The starting design was a 73-residue minibinder that sat against the antirestriction protein ArdA from Oligella, mainly through its second and third helices. All structures and binding outcomes described here were computed, not measured.

Target sequence: MKDLIMDIRTPKGLKQVDLSKIGSYAELKAYIKDQFDTENLIVEFLPSPWFEEFVDENTEDLDPLIFEFLKLSEYEQEVVFDYWELTLGRESETLEDFKQELDLILNTLHLGTYEHPHYLLADIIERRLGDEAYYEVCNYINYRKAQIEYEHLYVNYGWNYFRRADLIDTDGLGK

Starting binder sequence: RPLTEEQQELFRQILEDLLYNRGYSPPRAGIEGQIIMAEEMVRRFGYKSKEEAKEVLRENVRVLKRIFKEVLQ

The two are predicted to dock like this:
């Protein structure tokens, strides 16, 4: 698929690599040696600007962690990229830390995808009250006031909403 | 709407303060740094609202990431 086509720089010009057909960094290196007779990987163009997180700015080499990231669904990838826009970058450098960071973002920090913050606020209030109490009062909720009361507990990028990582022990938003 | 050099330097100073004077973790500094910067953009640089400032920051997120990486070094 063209969304996973990477261009690399070689002595004979730009060559294309389909990352969807490659399962690891080692496999990638073997592929480019076999197909293009080069041992050095220099990334020129990525299938998406989001993947710039996986290119070393000094060496222009591809970060092997991209292959762990590519195991995520497209939706999960979008959620993680949105979080990295809020935090201004990924933290982890090792495979084990990277897996933990992805799990934290996707399974602990991500509150959901909402077209409007009032939908998130309804879900937060329902969780805090419990279903029976929520049902009895839901038509009386002042969502503008609720937003003021709750907005310090979350952040969003576009439609993806996240807990604040430093508040997860006390925010009451966990499952 | 590119951030000016003065605005970029202010953001750098905000991040340095959050990380090294106040001891924020990198994810917290990234989030809080952008919030503080949006407030300063309204106060000091004449942006109409925090919403406009946040939109401009979003348009410049790659510059913000570069500054953040430099501060973390």
């Amino acid at each position: 698929m063209k969304d996973l086509i990477m261009d690399i720089r070689t002595p004979k010009g730009l060559k294309q690599v389909d990352l969807s057909k490659i399962g690891s960094y080692a496999e990638l290196k073997a592929y480019i040696k076999d197909q293009f007779d080069t041992e050095n990987l220099i990334v020129e163009f990525l299938p998406s600007p989001w993947f710039e997180e996986f290119v070393d700015e000094n060496t222009e080499d591809l970060d092997p962690l991209i292959f762990e990231f590519l195991k995520l669904s497209e939706y999960e990838q979008e959620v993680v990229f949105d979080y990295w826009e809020l935090t201004l970058g990924r933290e982890s450098e090792t495979l084990e830390d990277f897996k933990q960071e992805l799990d934290l973002i996707l399974n602990t920090l991500h509150l959901g995808t909402y077209e409007h913050p009032h939908y998130l606020l309804a879900d937060i209030i329902e969780r805090r009250l419990g279903d029976e109490a929520y049902y009895e009062v839901c038509n009386y909720i002042n969502y503008r006031k609720a937003q003021i009361e709750y907005e310090h507990l979350y952040v969003n990028y576009g439609w993806n909403y996240f807990r604040r990582a430093d508040l997860i022990d006390t925010d009451g938003l966990g499952k | 709407r590119p951030l000016t050099e003065e605005q970029q330097e202010l953001f750098r100073q905000i991040l340095e303060d959050l990380l090294y004077n106040r001891g924020y973790s990198p994810p917290r500094a990234g989030i809080e740094g952008q919030i503080i910067m949006a407030e300063e953009m309204v106060r000091r640089f004449g942006y109409k609202s925090k919403e406009e400032a946040k939109e401009v920051l979003r348009e410049n997120v790659r510059v913000l990431k570069r500054i953040f990486k430099e501060v973390l070094q």

Binder residues Phe11, Gln34, Leu64, Lys65 and Phe68 gathered around Leu88 in a target loop, while salt bridges linked helices 2 and 3 to other parts of the target surface. Each variant was made from, and compared with, the best design so far (the incumbent). All mutations were in the binder.

F11L+I31W+F68M altered two phenylalanines that lay against target Leu88 and an isoleucine that rested on target Leu86, Thr87 and Val155. The binder bearing these mutations was predicted to underperform the starting design by a wide margin. It could not be placed reliably on the target. Tryptophan may have been too bulky, but its effect was not isolated.

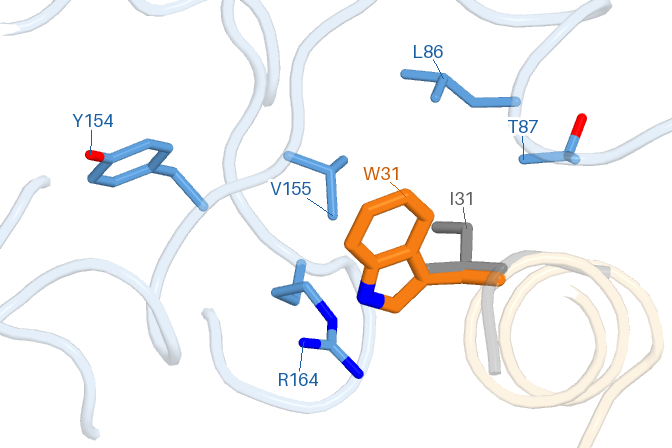
I31W overlaid on the incumbent's pose near target Leu86, Thr87 and Val155, with the old side chain gray, the new one orange and target residues blue. The close-ups each come from a single predicted structure, whose polar contacts are dashed; the text goes by what most predictions agree on, which may be fewer bonds.

In Q34L+K69P+Q73A, Gln34 had hydrogen-bonded to the target Leu86 backbone and touched Leu88, Lys69 had grazed target Glu57, and Gln73 had lacked a steady partner. The combination severely hurt predicted binding. No dependable complex emerged, possibly because a leucine side chain cannot hydrogen-bond or because proline disturbed helix 3.

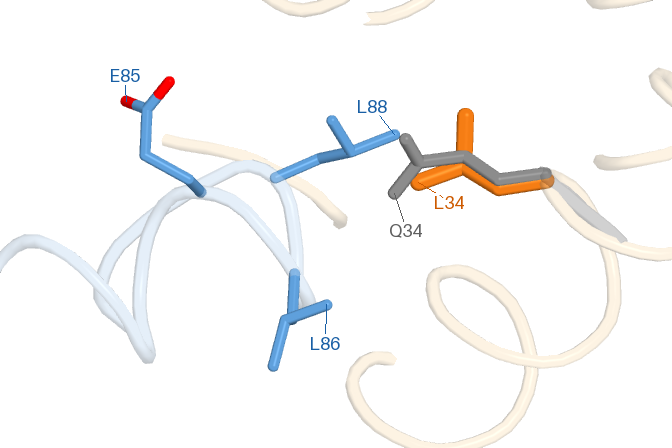
Q34L overlaid on the incumbent's pose beside target Glu85, Leu86 and Leu88.

Q34K alone placed lysine at the same helix 2 position, facing target Leu86 and Leu88. Predicted affinity stood far below that of the incumbent. The binding mode was uncertain, so contacts could not explain why another hydrogen-bond donor fared so poorly.

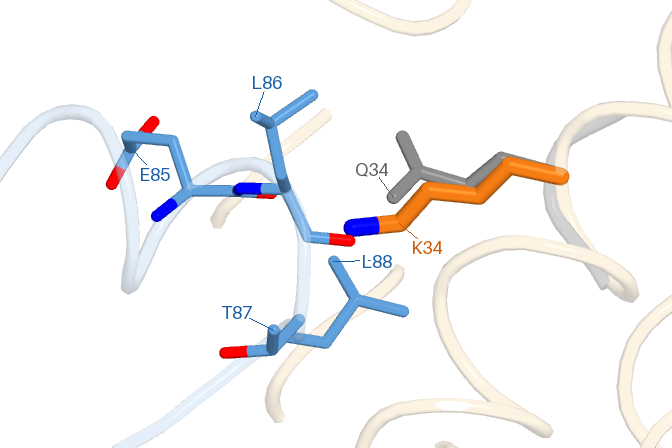
Q34K overlaid on the incumbent's pose beside target Glu85 through Leu88.

L64E replaced a helix 3 leucine that packed against target Leu88. In computed standing, it fell far short of the incumbent. No clear pose was obtained, plausibly because burying a carboxylate against a hydrocarbon side chain is costly.

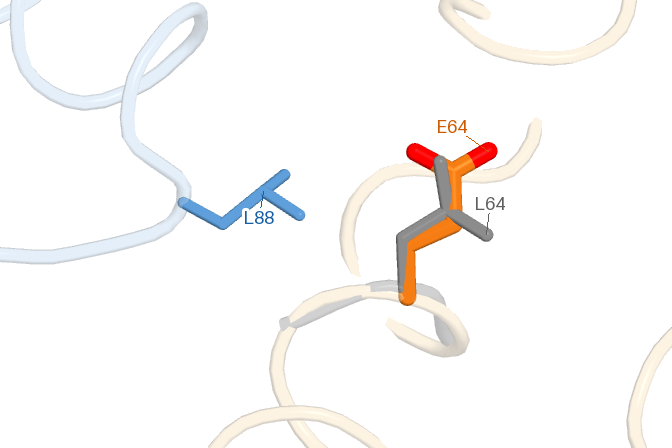
L64E overlaid on the incumbent's pose next to target Leu88.

E32L exchanged the helix 2 glutamate that formed a salt bridge with target Arg164. If tested, it would be expected to come out far behind the incumbent. Its placement was unreliable, suggesting that the charge pair had helped to position the helix.

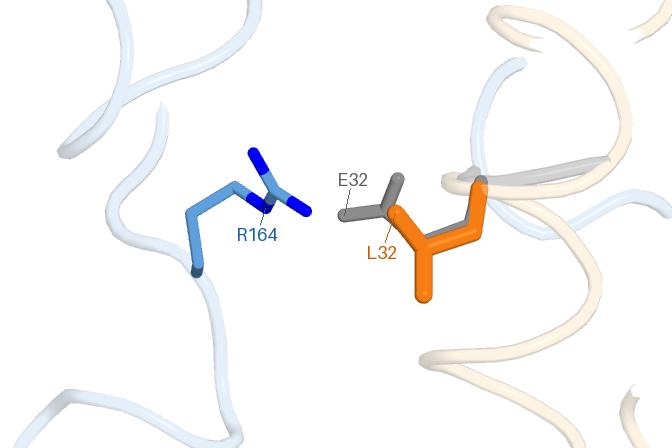
E32L overlaid on the incumbent's pose next to target Arg164.

P27H+R58Y+K65V changed a proline resting on target Thr87 and Glu91, an arginine lying against target Tyr157, and a lysine that paired with target Glu53 and Glu85 while touching Leu88. This binder greatly underperformed the incumbent in the predictions. It adopted no well-defined pose. Valine could not have kept the lysine's salt bridges, although any of the mutations may have contributed.

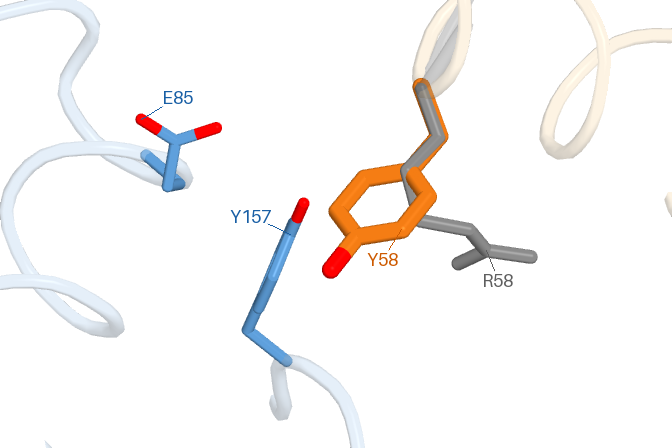
R58Y overlaid on the incumbent's pose near target Glu85 and Tyr157.

P27Y changed only the proline, which met target Thr87 and Glu91 near the start of helix 2. The mutation hurt modelled binding. The new contacts were uncertain, but the aromatic ring may have been too large for this site.

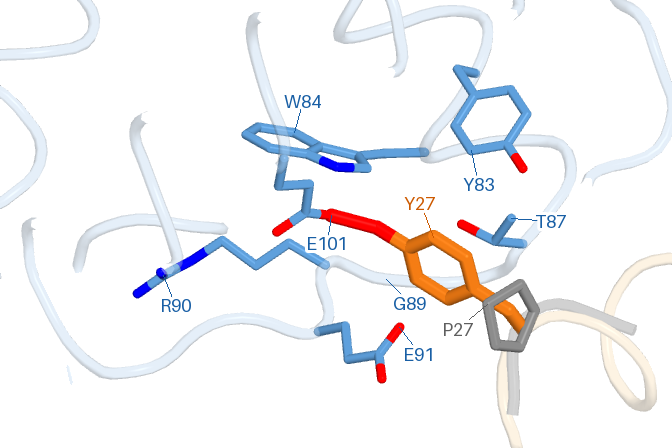
P27Y among target residues including Tyr83, Trp84, Thr87 and Glu91.

F68L put a smaller hydrophobic residue where helix 3 touched target Leu88. Predicted affinity stood about level with that of the incumbent, which was retained. Leu68 still packed against target Leu88, suggesting that this contact did not require an aromatic ring.

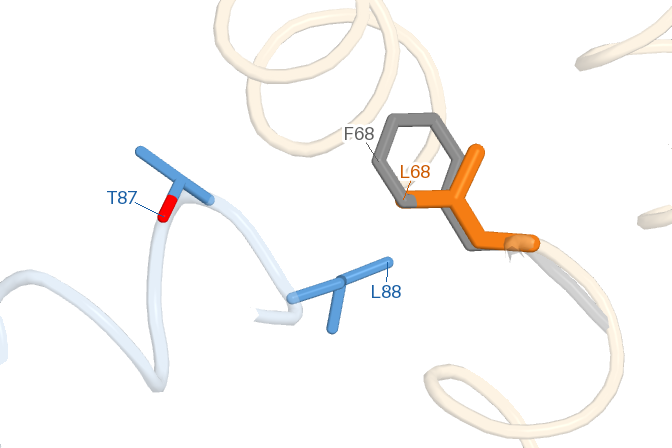
F68L beside target Thr87 and Leu88.

K69S shortened the helix 3 lysine that only brushed target Glu57. Its computed standing was far below the incumbent's. No trustworthy pose was found, and so slight a contact did not explain so large a loss.

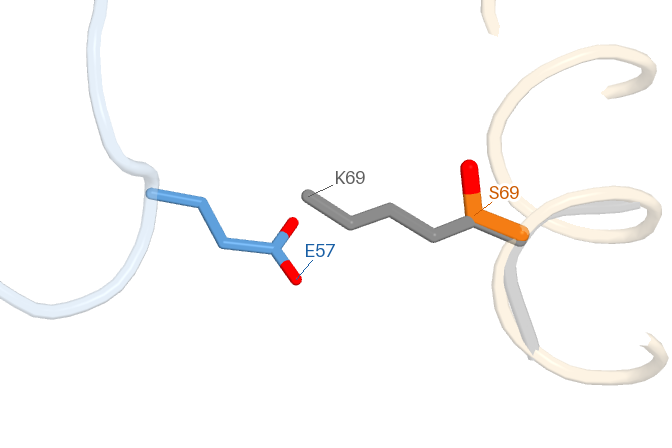
K69S overlaid on the incumbent's pose near target Glu57.

P27S+R28E+Q34K lay entirely in helix 2. Pro27 had touched target Thr87 and Glu91, Arg28 had paired with target Asp166, and Gln34 had bonded to the target Leu86 backbone. This variant was predicted to come out ahead, and it became the incumbent. Ser27 kept the contact with target Thr87. Glu28 formed a salt bridge with target Arg164, hydrogen-bonded to the Ala165 backbone and lay against Asp166. Lys34 bonded to the backbone of target Glu85 and Leu86 and packed against Leu86 and Leu88. Lysine can suit the exposed carbonyls at the end of a helix, but given the poor result for Q34K alone, its fit here apparently depended on one or both accompanying mutations.

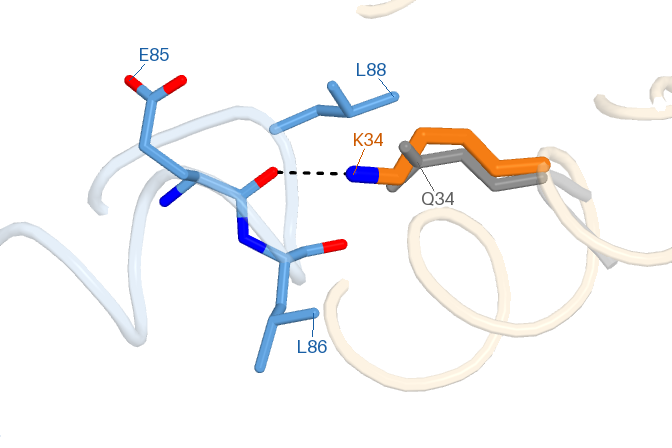
Q34K with target Glu85, Leu86 and Leu88.

On this new background, K34A+R58L+K65L replaced the lysine bonded to the target backbone, the arginine on target Tyr157 and the lysine paired with target Glu53 and Glu85. The resulting binder was predicted to underperform the incumbent greatly. It found no settled position, perhaps because it offered three fewer positive charges to an acidic surface.

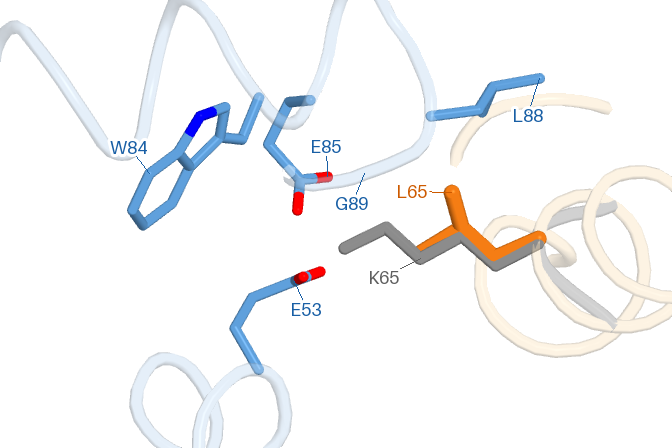
K65L overlaid on the incumbent's pose near target Glu53, Glu85 and Leu88.

L64I swapped the leucine against target Leu88 for its isomer. The swap sharply hurt predicted binding. The complex was poorly defined. Together with L64E, this suggested that the site depended on leucine's shape or helix preference as well as its hydrophobicity.

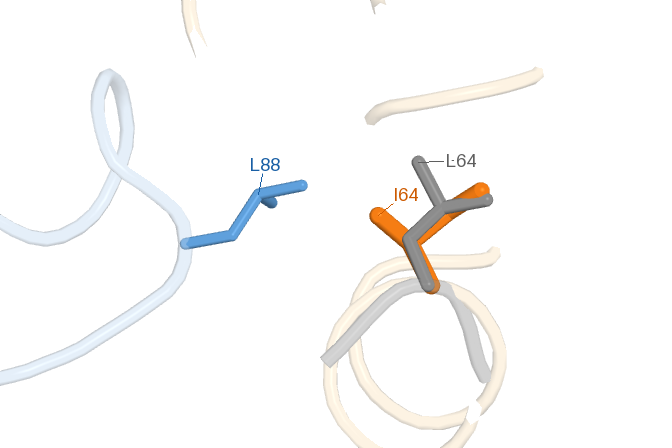
L64I overlaid on the incumbent's pose next to target Leu88.

F11L+G30M+L64M altered two side chains contacting target Leu88 and a helix 2 glycine that skimmed target Leu86, Thr87 and Leu88. Computed affinity stood far below that of the incumbent. No contacts could be assigned with confidence. Methionine may have lacked room at position 30, or the other mutations may have loosened the packing.

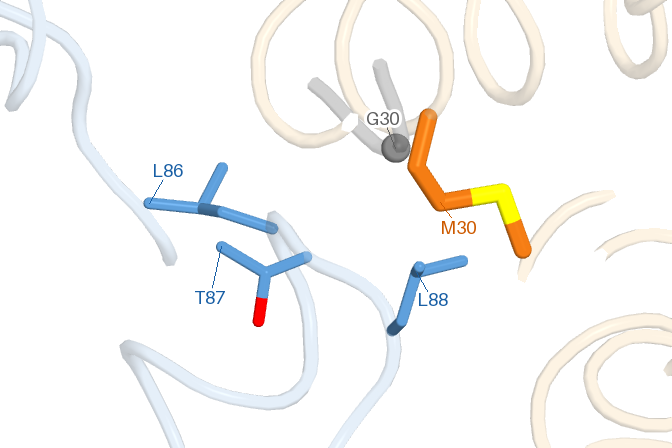
G30M facing target Leu86, Thr87 and Leu88.

E28R restored the original arginine in place of the glutamate that engaged target Arg164, Ala165 and Asp166. In computed standing, it trailed the incumbent. Arg28 again paired with target Asp166 but lacked the bonds to Arg164 and Ala165. Elsewhere, binder Arg62 gained packing against target Glu52, and binder Lys69 lost a salt bridge that it made with target Glu57 in the incumbent. The reversion isolated a benefit of Glu28, probably arising from its pairing with target Arg164 and its backbone hydrogen bond.

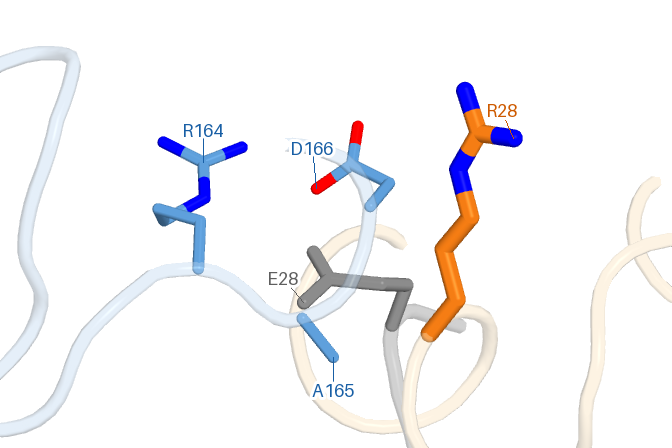
E28R beside target Arg164, Ala165 and Asp166.

K65L alone replaced the lysine that bridged target Glu53 and Glu85 and touched Leu88. It would be expected to finish far behind the incumbent in a test. No convincing pose resulted. Every variant with a nonpolar residue here fared poorly, consistent with a need for the positive charge.

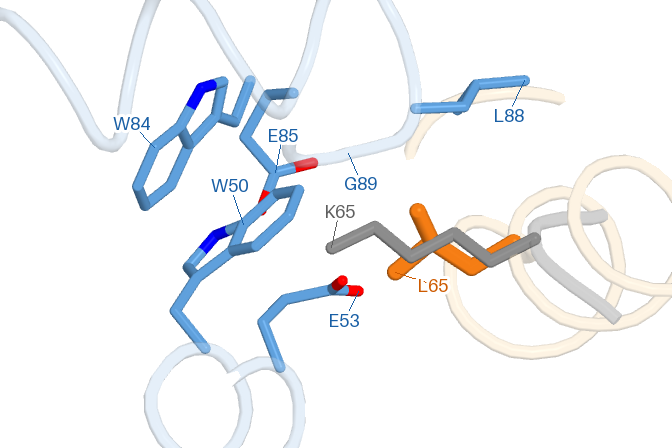
K65L among target residues including Glu53, Glu85 and Leu88.

S25N+K34R+K69W changed a loop serine in light contact with target Asp166, the lysine bonded to the target Glu85 and Leu86 backbone, and the lysine paired with target Glu57. This binder was modelled as greatly underperforming the incumbent. Its position was unresolved. Arginine's broader head may have fitted poorly at position 34, but the mutations were not separated.

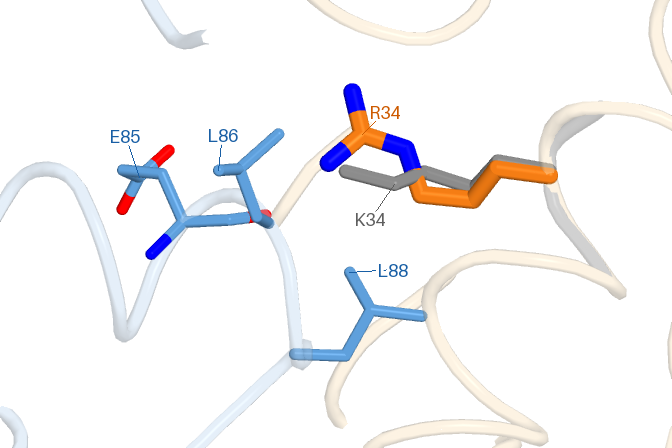
K34R overlaid on the incumbent's pose beside target Glu85, Leu86 and Leu88.

P26R replaced the proline at the start of helix 2, which rested on target Glu91. The mutation greatly helped predicted binding and was carried forward. Arg26 kept that contact and added hydrogen bonds to the backbone of target Thr87 and Leu88, probably because its long side chain could reach the carbonyls with donors that proline lacks. The salt bridge from binder Lys69 to target Glu57 disappeared, suggesting that it was dispensable.

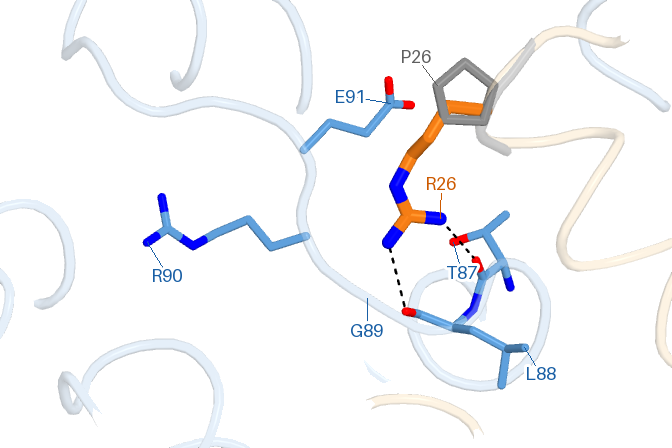
P26R alongside target Thr87 through Glu91.

The best design overall carried P26R+P27S+R28E+Q34K. It was predicted to bind far better than the starting design, and its interface was modelled with confidence.

Final binder sequence: RPLTEEQQELFRQILEDLLYNRGYSRSEAGIEGKIIMAEEMVRRFGYKSKEEAKEVLRENVRVLKRIFKEVLQ

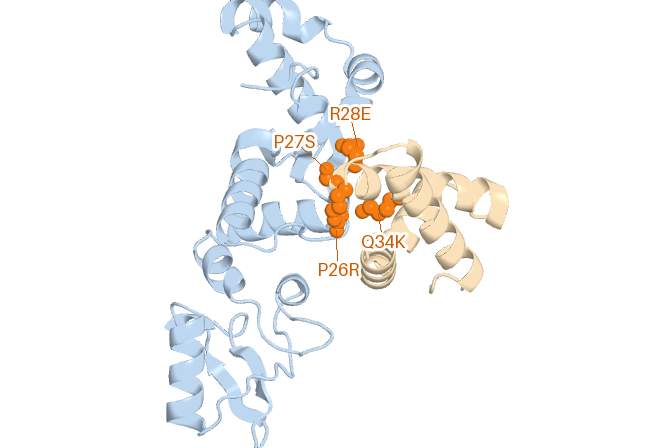
The final complex, with the target pale blue, the binder pale orange and side chains that differ from the start as orange spheres.

The predictions favored a binder that enclosed target Leu88 in nonpolar side chains and hydrogen-bonded to the surrounding backbone. Binder Phe11, Leu64 and Phe68 supplied the enclosure, with leucine tolerated at position 68, while Ile31 covered target Leu86, Thr87 and Val155. Long cationic donors, Arg26 and Lys34, engaged the backbone from target Glu85 to Leu88, although Lys34 was favored only alongside Ser27 and Glu28. The preferred charge was local: binder Glu28 and Glu32 faced target Arg164, whereas binder Arg62 and Lys65 faced the acidic patch of target Glu52, Glu53 and Glu85. The predictions disfavored glutamate or isoleucine at position 64, leucine in place of the charges at 32 and 65, tyrosine at 27 and, for unclear reasons, serine at 69. Added bulk at 30 or 31 also appeared unfavorable, though it was examined only in combination with other mutations.